# Substitutions in an antibody Fv against 4-hydroxy-4-methyl-2-oxoglutarate aldolase

The target is 4-hydroxy-4-methyl-2-oxoglutarate aldolase: MAISTADLYDENRDVQVAEPVLKHFGRKTAFGGEVATVHLYEDNVLMRDKLATSGNGRVLVVDGGGSTWCALLGDRMAQRAIDHGWSGVIINGCVRDSKELAKLDVGVMALATSPRKSRKNGVGAVDVPVTMAGCLIEPGDFLYADEDGIIVSDHDLLS

The starting Fv, with its heavy chain (HC) and light chain (LC) each numbered sequentially: VH: EVQLQQSGPELVKPGASVKVSCKASGYTFEYYLMYWVKQSHGKSLEWIGYIFALFDQTSYNQKFKGKATLTVDKSSSTAFMHLNSLTSEDSAVYYCARDDRDLPFSLAYWGQGTSVTVSS VL: DIVLTQSPASLAVSLGQRATISCKASQSVDYWDDIELNWYQQKPGQPPKLLIYAASNLASAIPARFSGSGSGTDFTLNIHPVQEEDAATYYCQQDEDGKYTFGGGTKLEIK

Here is the predicted structure of the unmutated complex.
Amino acid sequence: MAISTADLYDENRDVQVAEPVLKHFGRKTAFGGEVATVHLYEDNVLMRDKLATSGNGRVLVVDGGGSTWCALLGDRMAQRAIDHGWSGVIINGCVRDSKELAKLDVGVMALATSPRKSRKNGVGAVDVPVTMAGCLIEPGDFLYADEDGIIVSDHDLLS
Amino acid sequence: EVQLQQSGPELVKPGASVKVSCKASGYTFEYYLMYWVKQSHGKSLEWIGYIFALFDQTSYNQKFKGKATLTVDKSSSTAFMHLNSLTSEDSAVYYCARDDRDLPFSLAYWGQGTSVTVSS
Amino acid sequence: DIVLTQSPASLAVSLGQRATISCKASQSVDYWDDIELNWYQQKPGQPPKLLIYAASNLASAIPARFSGSGSGTDFTLNIHPVQEEDAATYYCQQDEDGKYTFGGGTKLEIK
Repeated sequence: MAISTADLYDENRDVQVAEPVLKHFGRKTAFGGEVATVHLYEDNVLMRDKLATSGNGRVLVVDGGGSTWCALLGDRMAQRAIDHGWSGVIINGCVRDSKELAKLDVGVMALATSPRKSRKNGVGAVDVPVTMAGCLIEPGDFLYADEDGIIVSDHDLLS
Repeated sequence: EVQLQQSGPELVKPGASVKVSCKASGYTFEYYLMYWVKQSHGKSLEWIGYIFALFDQTSYNQKFKGKATLTVDKSSSTAFMHLNSLTSEDSAVYYCARDDRDLPFSLAYWGQGTSVTVSS
Repeated sequence: DIVLTQSPASLAVSLGQRATISCKASQSVDYWDDIELNWYQQKPGQPPKLLIYAASNLASAIPARFSGSGSGTDFTLNIHPVQEEDAATYYCQQDEDGKYTFGGGTKLEIK
């Protein structure tokens, strides 16, 4: 599937367009699907557990509150996303293991990198509305990403 | 400098309730977990639960569900633990303690402790 | 819940000698890539003080005479050389996703 956010925008001008603050870290720079959400802060337990469920080609949107203090995802977590059929993970926060992430066939976008590990207390919520890069994103929305950015729609744009 | 200042000693009757406070300073209160820990005289430490002010989210040791209620007042950077239906087995020193961003999985900062004595 | 068993319950050590305190966990405390076992010192009338985190790392301002080792289920705190101010009770602690468990304590006395 050759996703073009520019082409999708031209055909669907009502979509939300994310502010250009997220960078690609995974090998797959064009990806999309139905959205699942997690809201957390400096603690990756809920993201870890969500990625261990069946992805079914979905994109997980993780609102980490914009904290750059620690990484929420590294190469082991990205491999978990692949193993469970997730199309990608988009993180309002940081990642680590960037050299290894670049080799993995999955979409990974984040604000930046940090070598610091997250806390592990399990705070946060799954399957709730989140805000990221100026977009309001709800479970069941559809997200498409490529080298030009991210768009969010309340319905499937490829069907 | 991180400081946790707890309320003073409590002497209470069986069946009563008590509310212990823990005023925090020297950090952004809502971004850190506040733990509560019980220590009965001559015994080890027991965690009671924690509260995360940013999400107003609590987690309790099952032993203390129904006994303890954890709350916060963000405007005063103060955590509270309410203990109900007190018995002599609730007599203990109670600590608030905070995790550390650089030392995860540990309690790096402790309050001075609050002694609760339930007279029989 | 993980149970932490400390031994001995108490020990008396002469100044300058070595104190060795054991902590055994009922299940491995190696969580992800981290060892989630910590050591605390508590003197009478004071709150606990963090000594060692992640089995072997000294907390801030802790003297190098304290050391920790171990992995899996078996952990050790060593104090060498023992000084008078080291008379205290020592606790190990683990973290299972925010559920903290403490050992029963080891009281160190100076002969």

All structures and binding changes here are computational predictions, not laboratory measurements.

## HC Arg101Met

HC Arg101Met reduces predicted binding relative to the starting design, our initial reference. In CDR-H3, the arginine forms a salt bridge with target Glu42 and lies against target Trp69. Methionine is long but uncharged, and the mutant cannot be placed confidently on the target, which suggests that the charge pair matters.

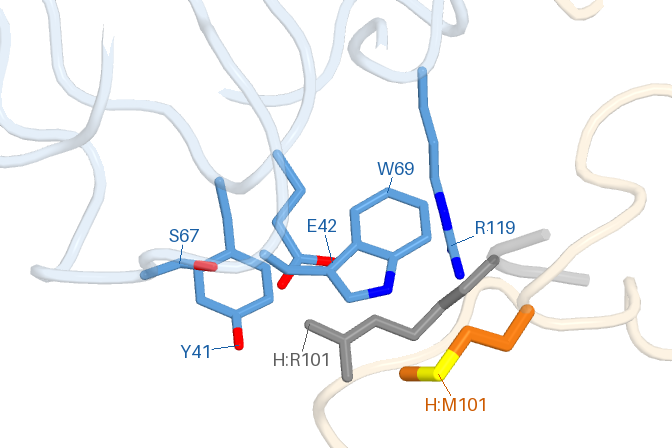
HC Arg101Met, with the old side chain in gray, the new in orange, and target Tyr41, Glu42, Ser67, Trp69 and Arg119 in blue. In every panel, a dashed line is a polar contact in that particular model; the description keeps to bonds found in a majority of the models.

## HC Phe52Ala + HC Arg101Phe

Predicted binding is reduced with HC Phe52Ala + HC Arg101Phe. In the reference, HC Phe52 of CDR-H2 rests against target Tyr41 and Val123. Alanine removes that ring, while phenylalanine at HC 101 has no charge to offer target Glu42. No reliable bound structure emerges, and either substitution could be responsible.

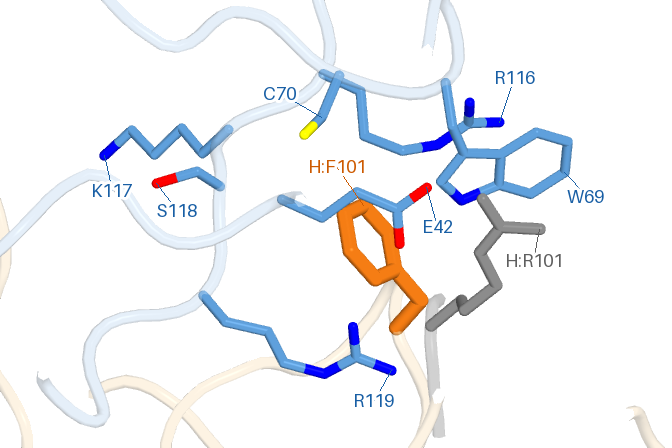
HC Arg101Phe among target residues including Glu42, Trp69 and Arg119.

## HC Leu54Gln

The HC Leu54Gln mutant has reduced predicted binding. The CDR-H2 leucine lies against target Tyr41, and a polar amide is probably a poorer partner for that aromatic ring. This reading rests on the old contact, since the mutant's placement is uncertain.

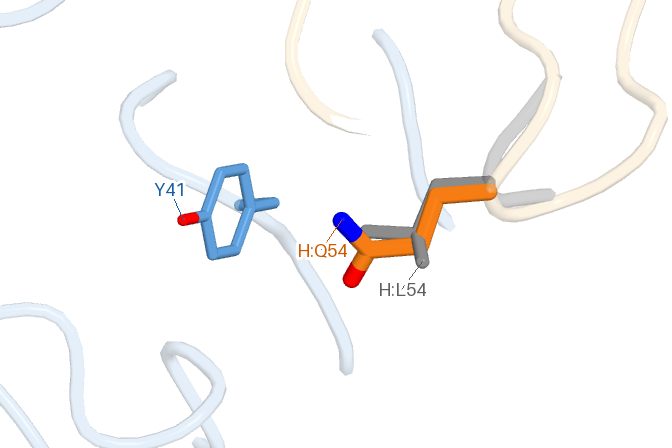
HC Leu54Gln beside target Tyr41.

## HC Tyr31Ser + LC Asp97Trp

Together, HC Tyr31Ser + LC Asp97Trp reduce predicted binding. HC Tyr31 in CDR-H1 contacts target Tyr41 and hydrogen-bonds through its backbone to target Arg119, while LC Asp97 in CDR-L3 forms a salt bridge with target Arg48. Serine offers less packing surface, and tryptophan replaces a complementary charge with bulk. Both are plausible costs, but there is no dependable model of this complex.

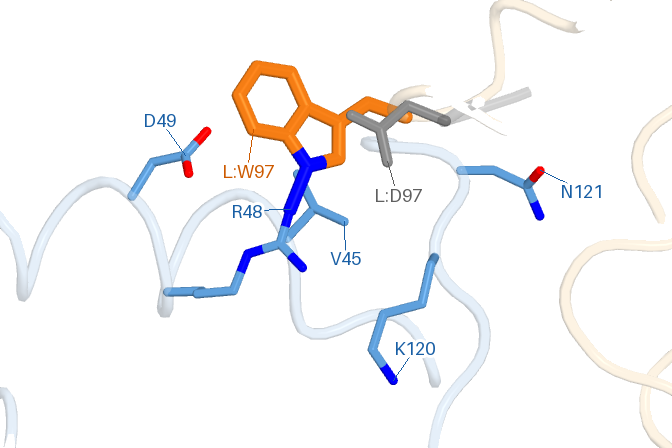
LC Asp97Trp with target Val45, Arg48, Asp49, Lys120 and Asn121.

## HC Leu54Asn + HC Phe55Ser

With HC Leu54Asn + HC Phe55Ser, predicted binding is greatly reduced. HC Phe55 spreads across target His39, Leu40, Tyr41, Val123 and Gly124, and HC Leu54 joins it at target Tyr41. Small polar side chains would strip much of the hydrophobic surface from CDR-H2, which probably explains why the mutant finds no convincing position on the target.

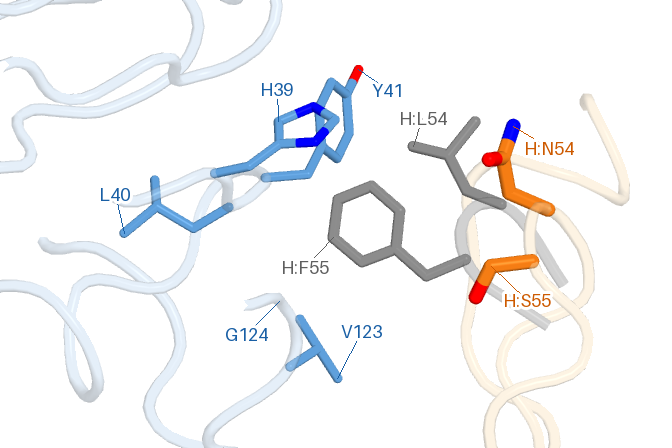
HC Leu54Asn + HC Phe55Ser laid onto the reference pose, with target His39, Leu40, Tyr41, Val123 and Gly124.

## HC Tyr31Leu + LC Tyr31Leu

HC Tyr31Leu + LC Tyr31Leu improves predicted binding and becomes the reference. HC Leu31 keeps both the packing with target Tyr41 and the backbone hydrogen bond to target Arg119, so neither requires a ring here.

In CDR-L1, LC Tyr31 has no consistent target contact, and its replacement only grazes target Arg48. Neighboring LC Trp32 loses contact with target Lys120. These changes do not explain the gain, and neither leucine can take sole credit.

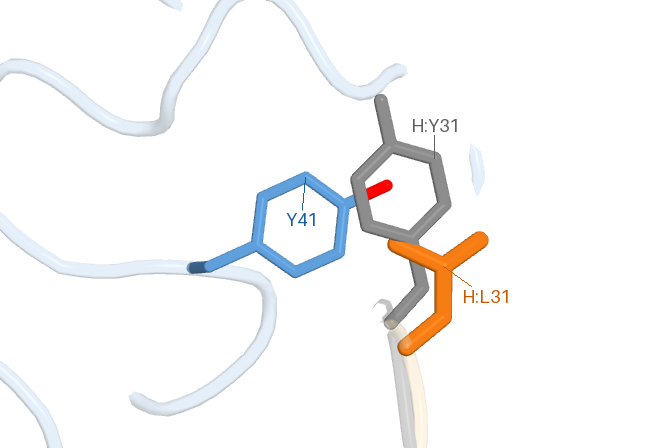
HC Tyr31Leu beside target Tyr41.

## HC Phe52Leu

Predicted binding is greatly reduced by HC Phe52Leu, and the bound arrangement becomes uncertain. Leucine is hydrophobic too, but it lacks the broad, flat face that phenylalanine presents to target Tyr41 and Val123. With HC 52 changed alone, we can infer that size and shape matter here beyond hydrophobicity.

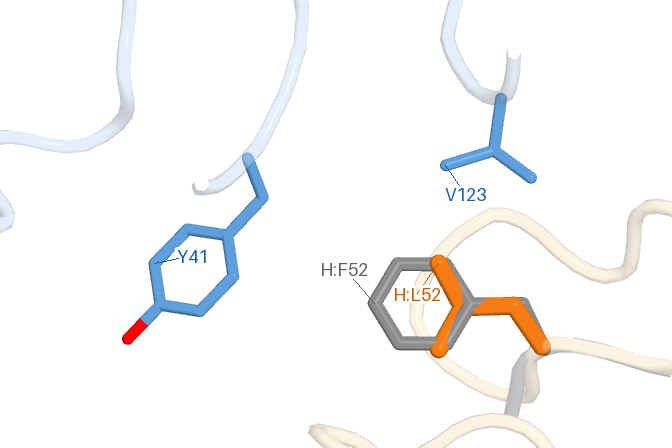
HC Phe52Leu with target Tyr41 and Val123.

## HC Leu103Tyr

HC Leu103Tyr gives improved predicted binding and is carried forward. Neither leucine nor tyrosine makes a persistent target contact from this CDR-H3 position, so the contacts offer no explanation. An indirect effect on the loop's shape is one possibility.

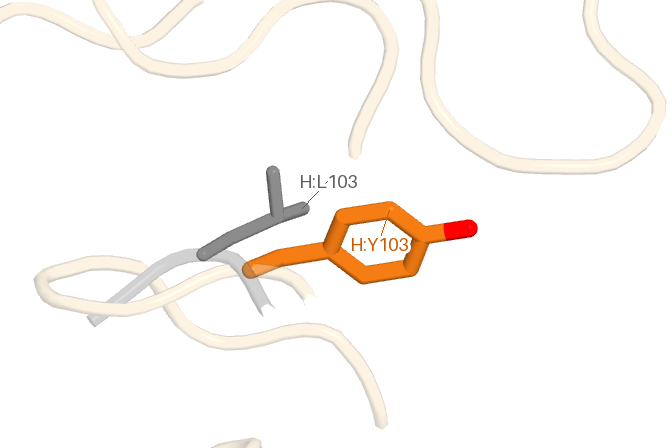
HC Leu103Tyr, with no target residue close enough to be drawn.

## LC Asp97Pro

LC Asp97Pro greatly reduces predicted binding. The salt bridge to Arg48, on a target helix, gives way to packing against target Val45. Elsewhere, HC Tyr50 loses its hydrogen bond and packing with target Asn121, and HC Arg101 sits near the like charge of target Arg119, although LC Gly98 gains a backbone hydrogen bond to target Asn121. Both the lost charge and proline's restricted backbone may contribute.

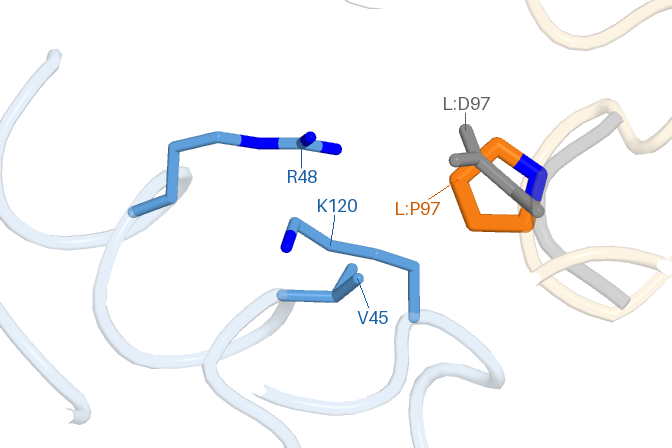
LC Asp97Pro with target Val45, Arg48 and Lys120.

## HC Tyr50Asn + LC Gly98Lys

For HC Tyr50Asn + LC Gly98Lys, predicted binding is greatly reduced. HC Tyr50 in CDR-H2 lies against target Asn121 and hydrogen-bonds to its backbone, whereas the shorter asparagine makes no lasting contact. In CDR-L3, a glycine that only brushes target Lys120 and Asn121 becomes a lysine resting on the latter. Losing the tyrosine and adding positive charge beside a basic loop could each be costly.

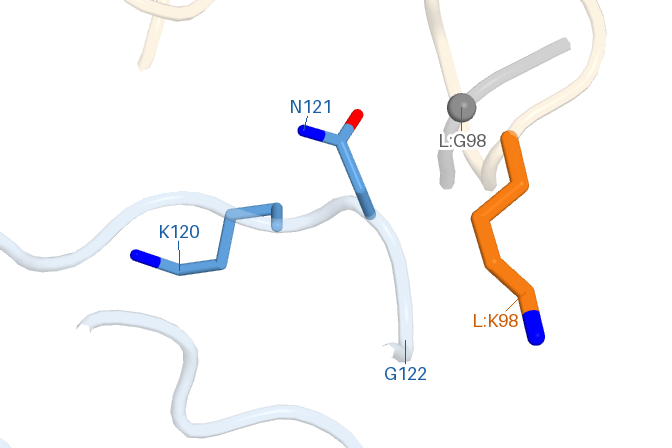
LC Gly98Lys with target Lys120, Asn121 and Gly122.

## LC Gly98Arg

On its own, LC Gly98Arg greatly reduces predicted binding. Arginine gains packing with target Asn121 and Gly122, but brings its positive charge close to target Arg48. Repulsion, crowding or lost glycine flexibility would fit both this mutant and the lysine one. Extra contact does not guarantee a better interface.

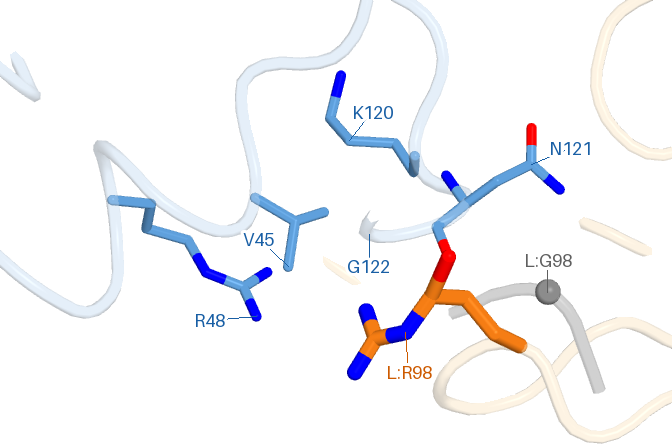
LC Gly98Arg with target Val45, Arg48, Lys120, Asn121 and Gly122.

## HC Phe105Trp

Predicted binding is improved with HC Phe105Trp, which joins the reference. The CDR-H3 phenylalanine contacts target Arg119 and Lys120, while tryptophan lies across target Glu42, Ser118 and Arg119. Its larger ring system spans separate target loops, a likely source of the gain. The improvement comes even though HC Leu31 loses its backbone hydrogen bond to target Arg119.

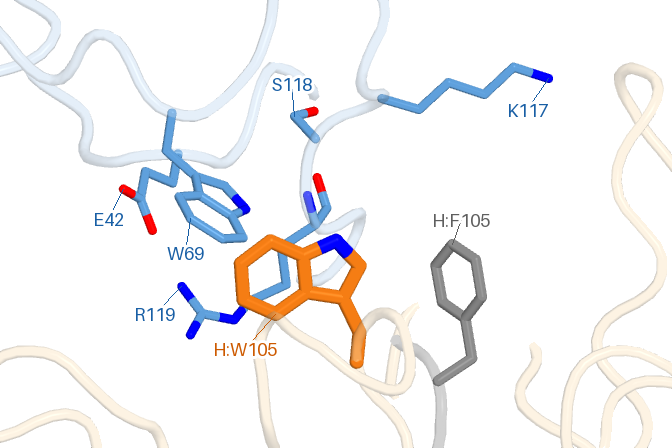
HC Phe105Trp, with the old binder laid onto the new pose, beside target Glu42, Trp69, Lys117, Ser118 and Arg119.

## HC Leu33Ser + HC Trp105Asp

HC Leu33Ser + HC Trp105Asp leaves predicted binding essentially unchanged, and the reference stays as it is. HC Leu33 in CDR-H1 contacts target Arg119 and Asn121, but serine scarcely reaches the latter. HC Asp105 gives up packing with target Glu42 and Ser118, stays against target Arg119, and hydrogen-bonds to the backbone of target Lys120.

Meanwhile, HC Tyr32 settles against target Arg119, the HC Arg101 backbone hydrogen-bonds to target Trp69, and HC Asp102 gains a salt bridge with target Arg116. These largely polar gains may offset the lost packing.

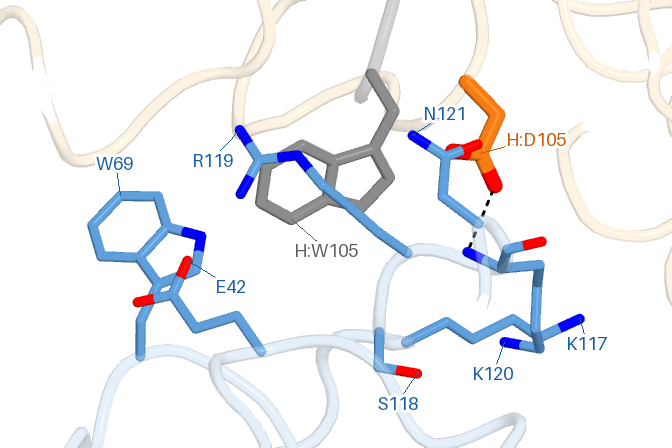
HC Trp105Asp with target Glu42, Trp69 and Lys117 through Asn121.

## HC Leu31Gln

The HC Leu31Gln mutant shows greatly reduced predicted binding. Glutamine keeps the packing with target Tyr41 and even adds a hydrogen bond to it, so the contacts alone do not account for the drop. Removing a polar amide from water may cost more than that bond returns, which would also fit the earlier mutant carrying serine here.

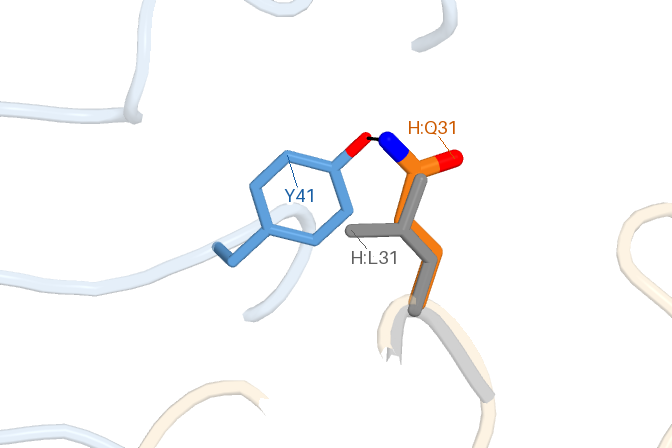
HC Leu31Gln beside target Tyr41.

## HC Tyr32Lys

Predicted binding is greatly reduced with HC Tyr32Lys. This CDR-H1 tyrosine only skims target Arg119, but lysine puts a positive charge next to it, making repulsion the likely cause. HC Trp105 also loses contact with target Ser118, while LC Trp32 gains a backbone hydrogen bond to target Lys117. Even a position with little contact can be sensitive to substitution.

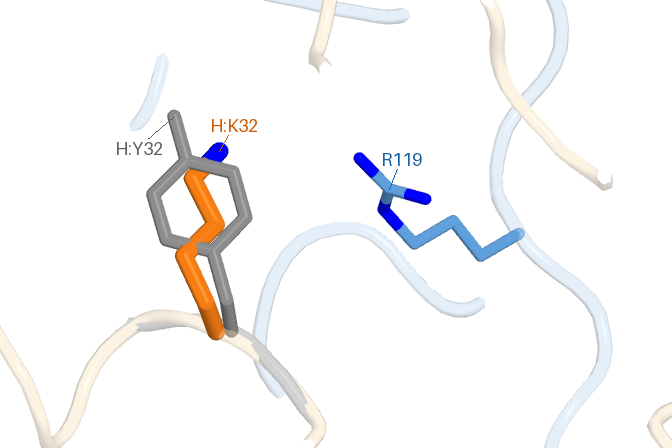
HC Tyr32Lys beside target Arg119.

## HC Tyr35Lys

HC Tyr35Lys reduces predicted binding. Both side chains hydrogen-bond to target Asn121 from CDR-H1, so the explanation probably lies in their surroundings. Packing is lost between HC Leu33 and target Arg119, HC Tyr50 and target Asn121, and HC Trp105 and target Ser118, and HC Arg101 comes near the like charge of target Arg119.

A new salt bridge from LC Asp34 to target Lys120 and contact from LC Asp97 to target Val45 do not make up the difference. The tyrosine ring may help hold its neighbors in place.

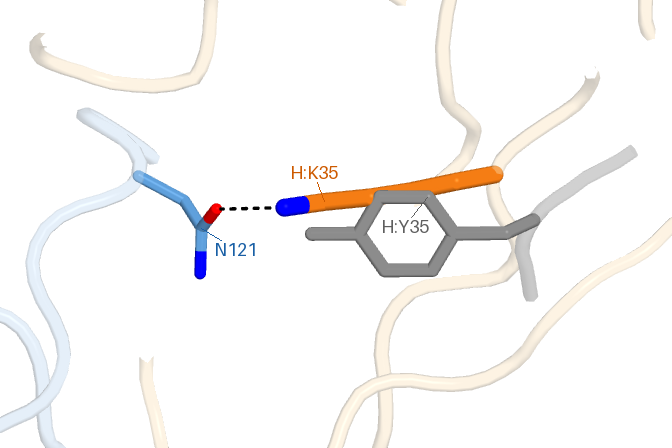
HC Tyr35Lys beside target Asn121.

## HC Asp99Glu + HC Pro104Asn

With HC Asp99Glu + HC Pro104Asn, predicted binding is improved, and both CDR-H3 substitutions are kept. Glutamate preserves the salt bridge to target Arg119 with a longer reach, while HC 104 has no stable target contact before or after.

HC Leu31 regains its backbone hydrogen bond to target Arg119 and LC Trp32 comes to rest against target Arg76, though LC Asp34 loses packing with target Lys117. A small adjustment of the loop could underlie the gain, but the two substitutions cannot be separated.

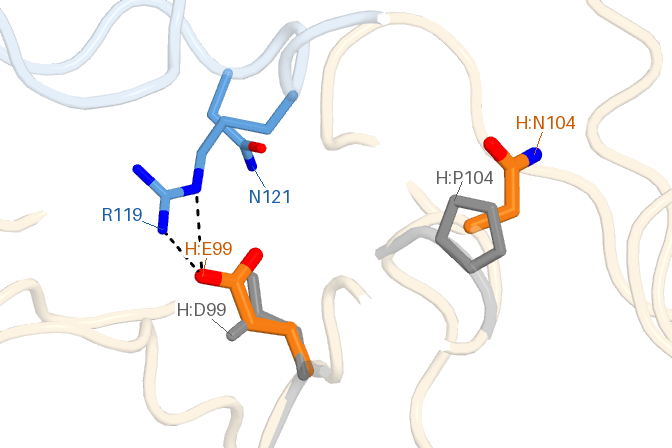
HC Asp99Glu + HC Pro104Asn with target Arg119 and Asn121.

## The resulting design

The best design carries HC Tyr31Leu + HC Asp99Glu + HC Leu103Tyr + HC Pro104Asn + HC Phe105Trp + LC Tyr31Leu. Its predicted binding is greatly improved over the start, and its interface is modeled with confidence.

Its sequence: VH: EVQLQQSGPELVKPGASVKVSCKASGYTFELYLMYWVKQSHGKSLEWIGYIFALFDQTSYNQKFKGKATLTVDKSSSTAFMHLNSLTSEDSAVYYCAREDRDYNWSLAYWGQGTSVTVSS VL: DIVLTQSPASLAVSLGQRATISCKASQSVDLWDDIELNWYQQKPGQPPKLLIYAASNLASAIPARFSGSGSGTDFTLNIHPVQEEDAATYYCQQDEDGKYTFGGGTKLEIK

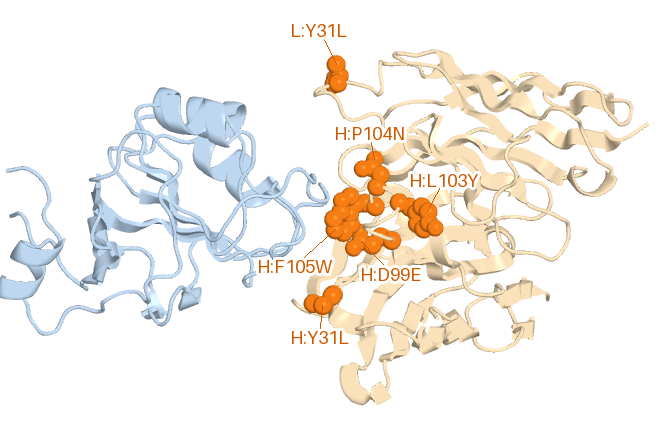
The whole final complex, with the target in pale blue, the binder in pale orange and side chains that differ from the start as orange spheres.

## What this target wants from a binder

The predictions favor a hydrophobic cover over target Tyr41 and Val123, supplied by leucines at HC 31 and 54 and phenylalanines at HC 52 and 55. Every mutant with a polar residue in this group fares worse, and at HC 52 even leucine falls far short.

Around that patch, they favor complementary charges: HC Arg101 for target Glu42, an acid at HC 99 for target Arg119, and LC Asp97 for target Arg48. LC Asp33 also pairs with target Arg76, although no mutant tests it.

Along the target loop from Lys117 to Asn121, they favor tyrosines at HC 35 and 50, both hydrogen-bonded to target Asn121. Tryptophan is preferred to phenylalanine at HC 105, where in the final model it also reaches target Trp69 and hydrogen-bonds to the backbone of target Lys117. Aspartate there does about as well when paired with HC Ser33. Tyrosine is preferred to leucine at HC 103, for reasons the contacts leave open.

The predictions argue against new positive charge near target Arg119 or Arg48, as at HC 32 and LC 98, and against proline at LC 97. They favor keeping glycine at LC 98, and preserving hydrophobic packing at target Tyr41 over adding a hydrogen bond to it.